Engineer: The target is a YbaB/EbfC DNA-binding family protein from Actinocatenispora rupis.

Target sequence: MTDLEDRLRALSPVVRQALEHYRTRATELGGDTVETESADGTVRVTATLHGRIVDVRLVPHSTTRIDRFTLAELVADTCREAQRQARSRYHEELAAILPPEYTEYQRLMESVVRA

Starting minibinder: SDEDMKEMKELMKELMKAMAEGADREELKEIAIKLIKAIAKEFAERGDEELVELMEYMGEILEDKEGEIPPERLRFILMVTIQWAAVLLQ

Analyst: Every structure and binding outcome here is computed, not measured.

Engineer: Is R73L predicted to be beneficial, detrimental or neutral?

Analyst: Beneficial, so it is carried forward. In binder helix 4, Arg73 hydrogen-bonds to the backbone of target Ala18 and meets Tyr22 and Ala96. Leucine keeps only Tyr22, while binder Glu68 and Glu72 gain backbone hydrogen bonds to target Tyr90 and Tyr102. This greasy patch probably prefers an uncharged side chain.

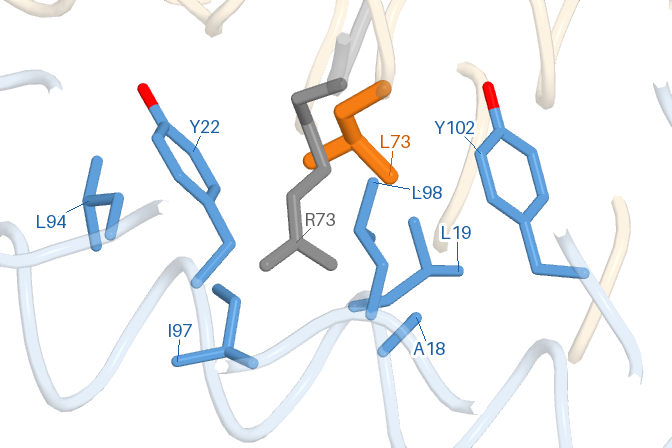
R73L near target Ala18 and Tyr22, with the old side chain gray, the new one orange and target residues blue. Only one of the repeated predictions is pictured each time, with dashes for its possible hydrogen bonds; only those that persist from model to model count as bonds in the text.

Engineer: True or false: Y57E, F76Y and Q83A together strengthen predicted binding.

Analyst: False; it is essentially unchanged, so they are dropped. Binder position 57, in helix 3, trades contact with target Leu19, Glu20 and Arg23 for a salt bridge to Arg16. Binder Tyr76 keeps the old ring's partners, while Ala83 loses target Met109. Gains and losses may cancel.

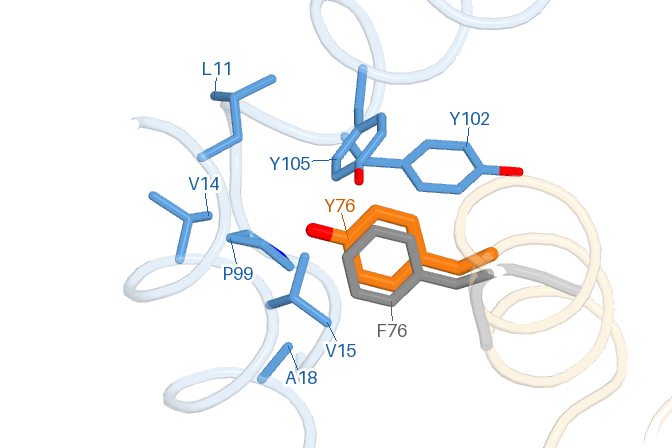
F76Y among target Val15, Tyr102 and Tyr105.

Engineer: Suppose L51F, E60Q, L73T and R75V are introduced. What happens?

Analyst: Predicted binding weakens. Binder Phe51 gains contact with target Arg9 and Ser12, and Thr73 still meets target Tyr22. But binder positions 60 and 75 lose their salt bridges to target Arg23 and Glu110, which may outweigh the gain.

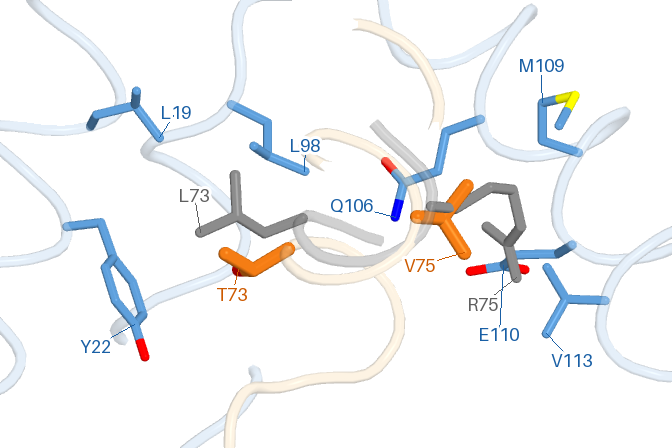
L73T and R75V with target Tyr22 and Glu110.

Engineer: Is binding enhanced by E72S?

Analyst: No, it is predicted to be essentially unaltered, and Glu72 stays for now. The backbone hydrogen bond at this helix 4 position moves from target Tyr102 to Gln106, suggesting the acidic group contributes little.

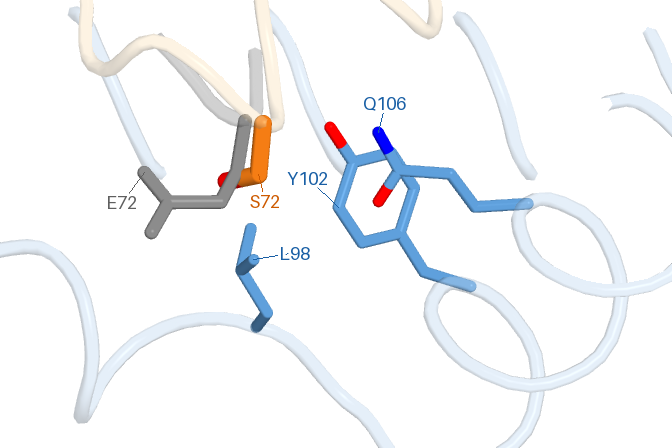
E72S near target Tyr102 and Gln106.

Engineer: Does a variant with M58H, I61L, L73A and R75V gain or lose affinity?

Analyst: It loses a great deal of predicted affinity, and cannot be placed reliably on the target. The original residues cover target Leu19, Tyr22 and Arg23 and pair with Glu110. A polar histidine and a small alanine may undermine that hydrophobic cover, but no replacement can be singled out.

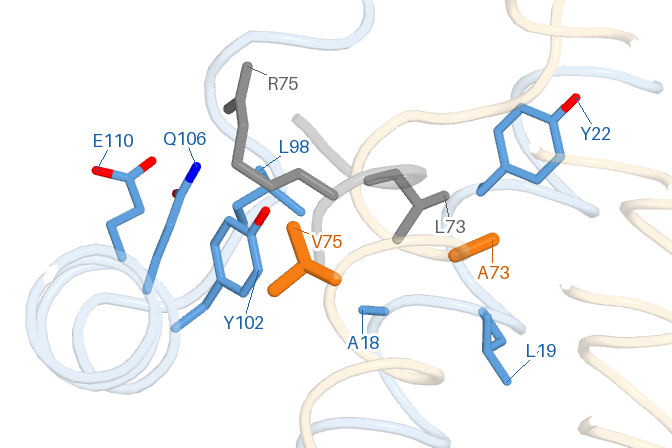
R75V and L73A laid onto the earlier design's pose, near target Tyr22 and Glu110.

Engineer: True or false: L73Q, R75Y and I77D would cost the binder some binding.

Analyst: True, the predicted loss is large, and the binding geometry is again uncertain. Binder Leu73 and Ile77 had rested against target Tyr22 and Leu19, and tyrosine cannot replace the salt bridge to target Glu110. Burying polar groups, especially aspartate, is plausibly costly.

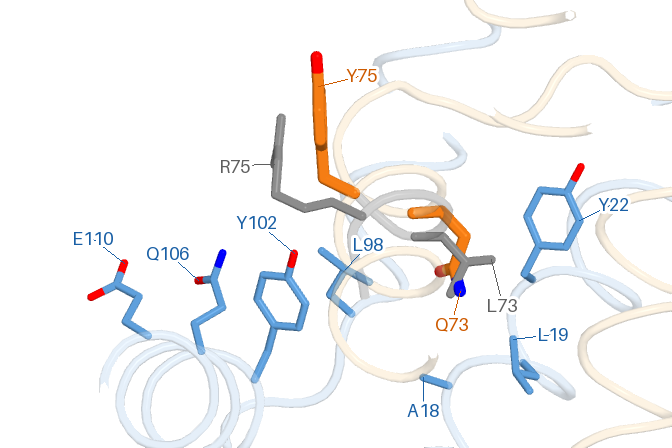
L73Q and R75Y near target Leu19, Tyr22 and Glu110.

Engineer: Which label fits Y57L, F76L and M79I: beneficial, detrimental or neutral?

Analyst: Neutral in the prediction, so they are set aside. Binder Leu57 adds target Arg16 to its partners, Leu76 loses target Tyr102, and Ile79 keeps target Met109. All remain hydrophobic, and the small shifts may offset one another.

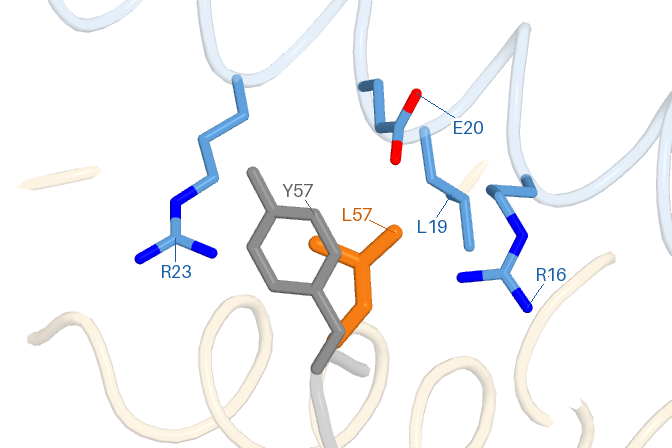
Y57L against target Arg16, Leu19, Glu20 and Arg23.

Engineer: True or false: M8L, G67N, E72S and L73M strengthen binding.

Analyst: True, predicted binding improves, and all four join the best design so far. In the binder's loop, Asn67 makes a backbone hydrogen bond to target Tyr22 and reaches Ala26, where glycine offered little. Binder Met73 keeps target Tyr22, Ser72 gives up the bond to target Tyr102, and position 8 stays off the interface. The loop contacts may help, though the credit cannot be divided.

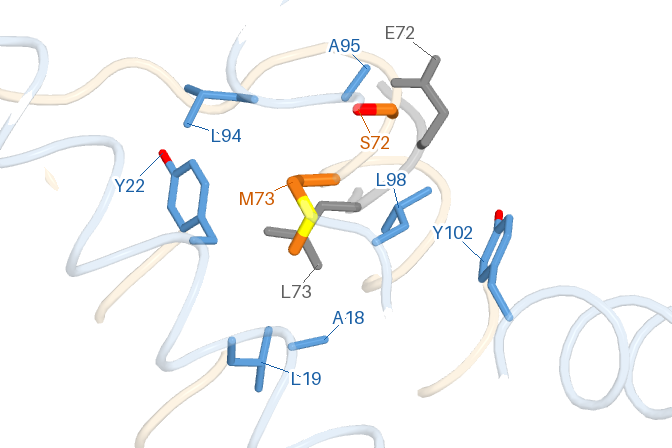
L73M and E72S near target Tyr22, Leu94 and Ala95.

Engineer: What would Q83L do to binding?

Analyst: It would likely improve it, according to the prediction, so it is kept. In binder helix 4, glutamine meets target Leu8 and Met109; leucine also reaches Tyr105, Leu108 and Val112. Nearby, binder Ile82 and Ala86 gain contacts too. A nonpolar side chain appears to fill this hydrophobic pocket better than an amide.

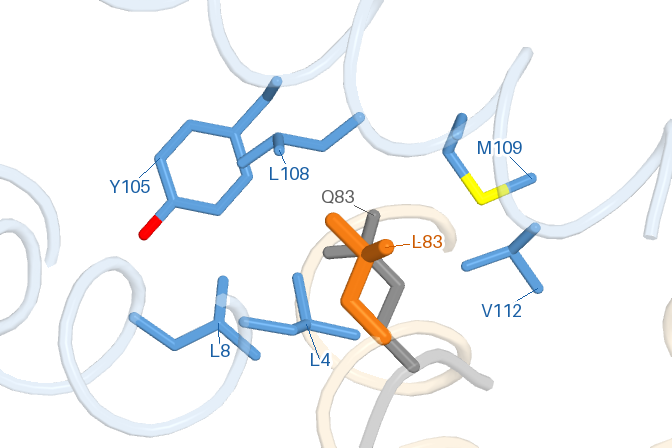
Q83L among target Leu8, Tyr105, Leu108, Met109 and Val112.

Engineer: Do D48I, P70W and S72V enhance binding?

Analyst: No, predicted binding is greatly diminished. Binder Ile48 cannot keep aspartate's salt bridge to target Arg9. Binder Trp70 loses proline's contacts with target Tyr22 and Leu94, and Val72 shifts from target Leu98 to Leu94. Exchanging a rigid proline for a bulky ring may disturb the loop.

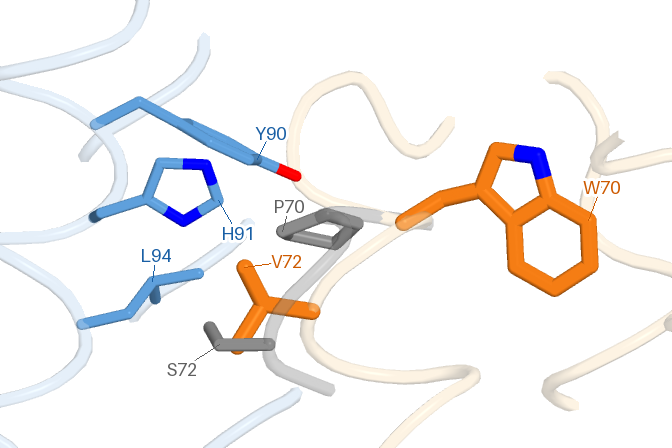
S72V and P70W near target Tyr90, His91 and Leu94, with the old binder laid onto the new pose.

Engineer: Does L54I gain or lose affinity against the best design so far?

Analyst: Neither; predicted affinity is conserved, and leucine stays. At this helix 3 site, isoleucine keeps target Arg16 and exchanges Val15 for Ser12, apparently an even trade between similar side chains.

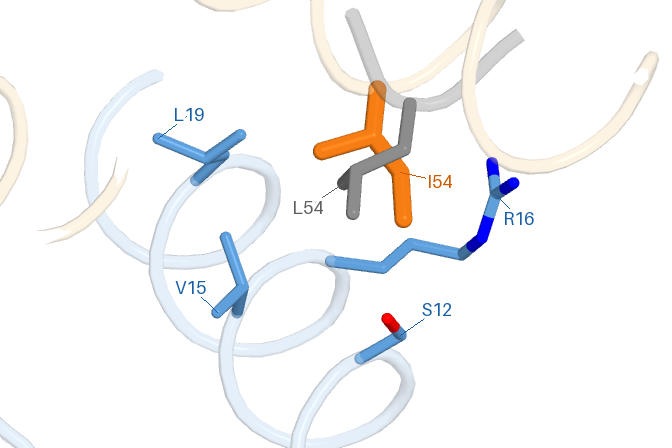
L54I beside target Ser12, Val15 and Arg16.

Engineer: True or false: L51V, E60K, N67L and V80A would cost some binding.

Analyst: True, binding is predicted to fall. Binder Lys60 loses the salt bridge to target Arg23 and may repel it. Binder Leu67 only grazes target Ala26, the smaller Ala80 loses target Val15, and position 51 stays marginal. Several losses could be adding up.

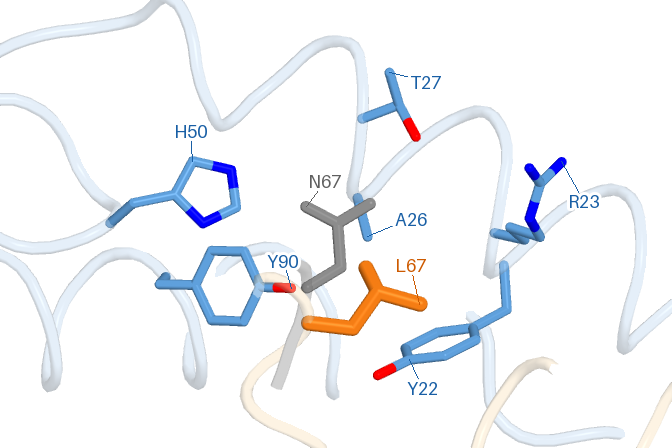
N67L near target Tyr22, Arg23 and Ala26.

Engineer: Are M16K, Y57H and R75N together beneficial, detrimental or neutral?

Analyst: Beneficial in the prediction, and they are carried forward. Binder Lys16, in helix 1, loses target Val113; His57 keeps target Leu19 and Glu20 but loses Arg23. Binder position 75 only brushes target Tyr102, before and after. Elsewhere, binder Ser72 gains target Ala95, and Met73 moves from target Leu98 to Leu19. These contacts do not clearly explain the improvement.

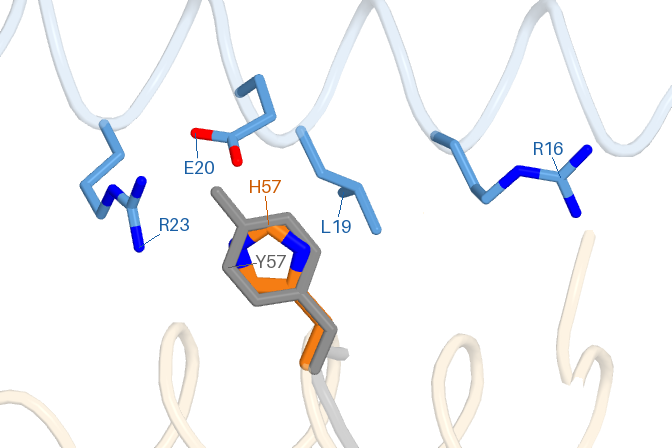
Y57H beside target Leu19, Glu20 and Arg23.

Engineer: True or false: L54V, E68L, F76L and M79L strengthen binding.

Analyst: False; predicted binding gets weaker. Binder Val54 and Leu76 both lose target Val15, Leu76 also loses target Pro99, and Leu79 loses target Gln106. Binder Leu68 retains the backbone bond to target Tyr90. Shorter side chains probably leave the interface less well filled.

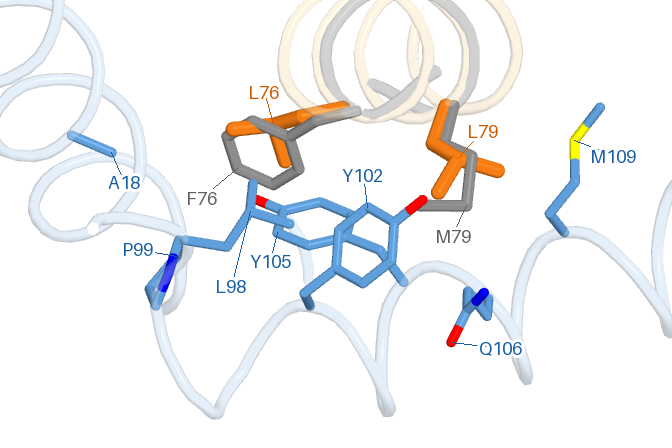
F76L and M79L near target Pro99, Tyr102, Tyr105 and Gln106.

Engineer: Suppose D48E, L54I and A86I are introduced. How does binding respond?

Analyst: It is predicted to weaken, and the binder sits differently. Binder position 48 leaves its salt bridge with target Arg9 for Leu4, position 54 moves from target Val15 and Arg16 to Arg23, and position 86 from target Val112 to Leu11. Since L54I alone was neutral on an earlier design, the longer acid or the bulkier Ile86 is the likelier cause.

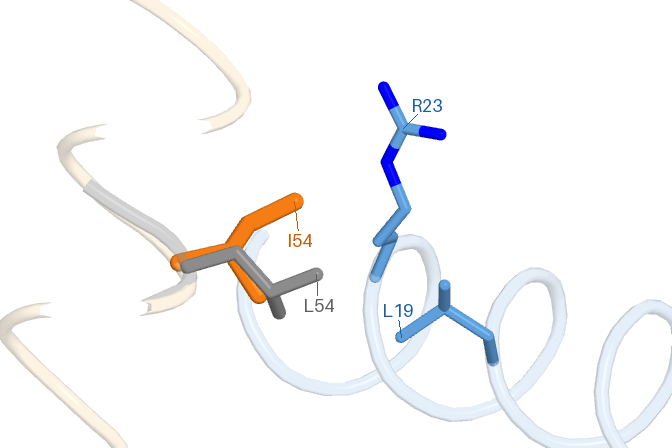
L54I near target Leu19 and Arg23, with the old binder laid onto the new pose.

Engineer: Is binding enhanced by S72E?

Analyst: No, it is diminished in the prediction. Binder position 72 moves from target Ala95 to Leu98, and Met73 loses target Leu19. The opposite replacement was neutral earlier, so any penalty for charge beside these nonpolar residues seems to depend on the surrounding design.

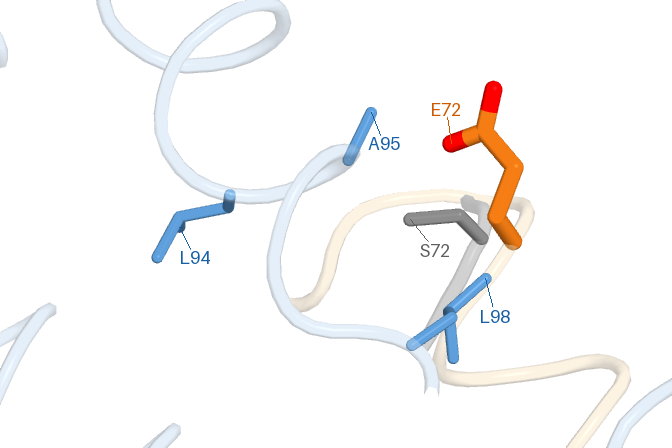
S72E near target Leu94, Ala95 and Leu98.

Engineer: Does F76L alone gain or lose affinity?

Analyst: It loses predicted affinity. Binder Phe76 spans target Val15, Leu98, Pro99, Tyr102 and Tyr105, whereas leucine reaches only the tyrosines. The broad ring seems to fill this pocket better. The earlier neutral variant containing F76L had other replacements, and there the ring reached fewer partners to begin with.

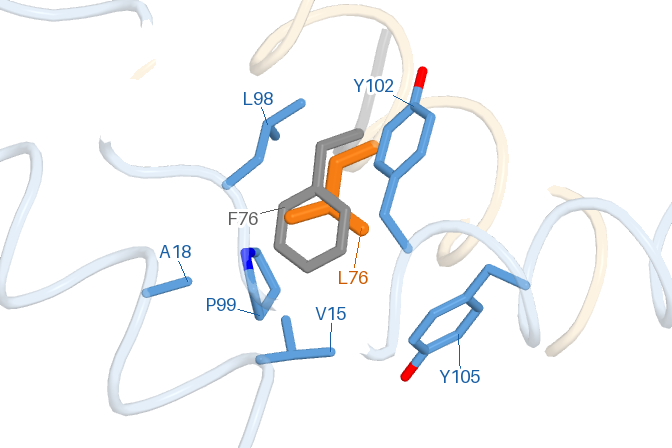
F76L among target Val15, Leu98, Pro99, Tyr102 and Tyr105.

Engineer: True or false: E68D, I69L, I82V and L83N would cost some binding.

Analyst: True, and the predicted loss is large. Binder Asp68 loses the backbone bond to target Tyr90, and Asn83 loses target Tyr105, Met109 and Val112. Binder Leu69 settles against target Tyr22, and Val82 keeps target Met109. Returning an amide to the hydrophobic pocket plausibly hurts, alongside a loosened loop.

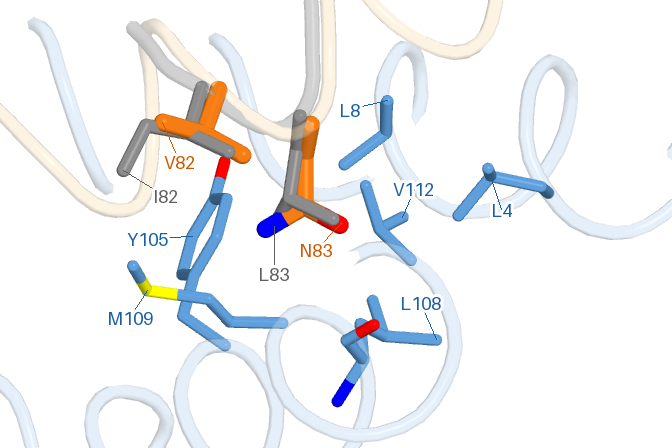
L83N and I82V near target Leu8, Tyr105, Met109 and Val112.

Engineer: Which design is best overall?

Analyst: The one carrying M8L, M16K, Y57H, G67N, E72S, R73M, R75N and Q83L. It is predicted to bind far better than the start, with a confidently modelled interface.

Final sequence: SDEDMKELKELMKELKKAMAEGADREELKEIAIKLIKAIAKEFAERGDEELVELMEHMGEILEDKENEIPPSMLNFILMVTILWAAVLLQ

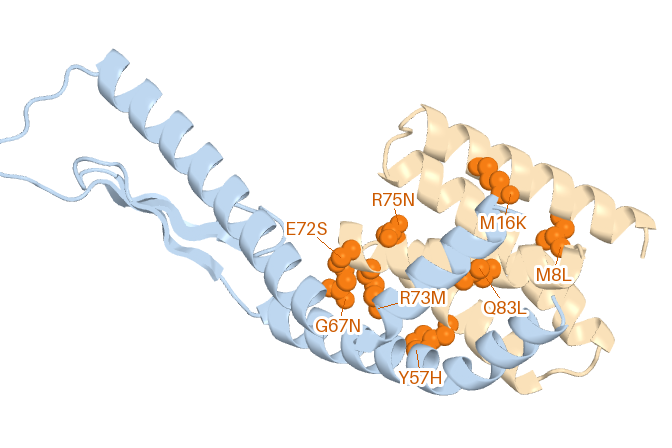
The final complex, with the target pale blue, the binder pale orange and side chains that differ from the start as orange spheres.

Engineer: What does this target want from a binder?

Analyst: The predictions favor a hydrophobic face on binder helix 4: leucine at 83 for the pocket around target Leu8 and Met109, an aromatic ring at 76 between target Val15 and Tyr102, and leucine or methionine at 73 against target Tyr22. Serine suits binder position 72, while 57 appears tolerant.

Evidence from combined replacements, which is less certain, favors keeping binder Met58 and Ile77 over target Leu19, acids at 48 and 60 opposite target Arg9 and Arg23, and the loop with Asn67, Glu68 and Pro70. The predictions argue against polar groups in the hydrophobic pockets, shrinking the side chains that fill them, and bulk in place of the loop's proline.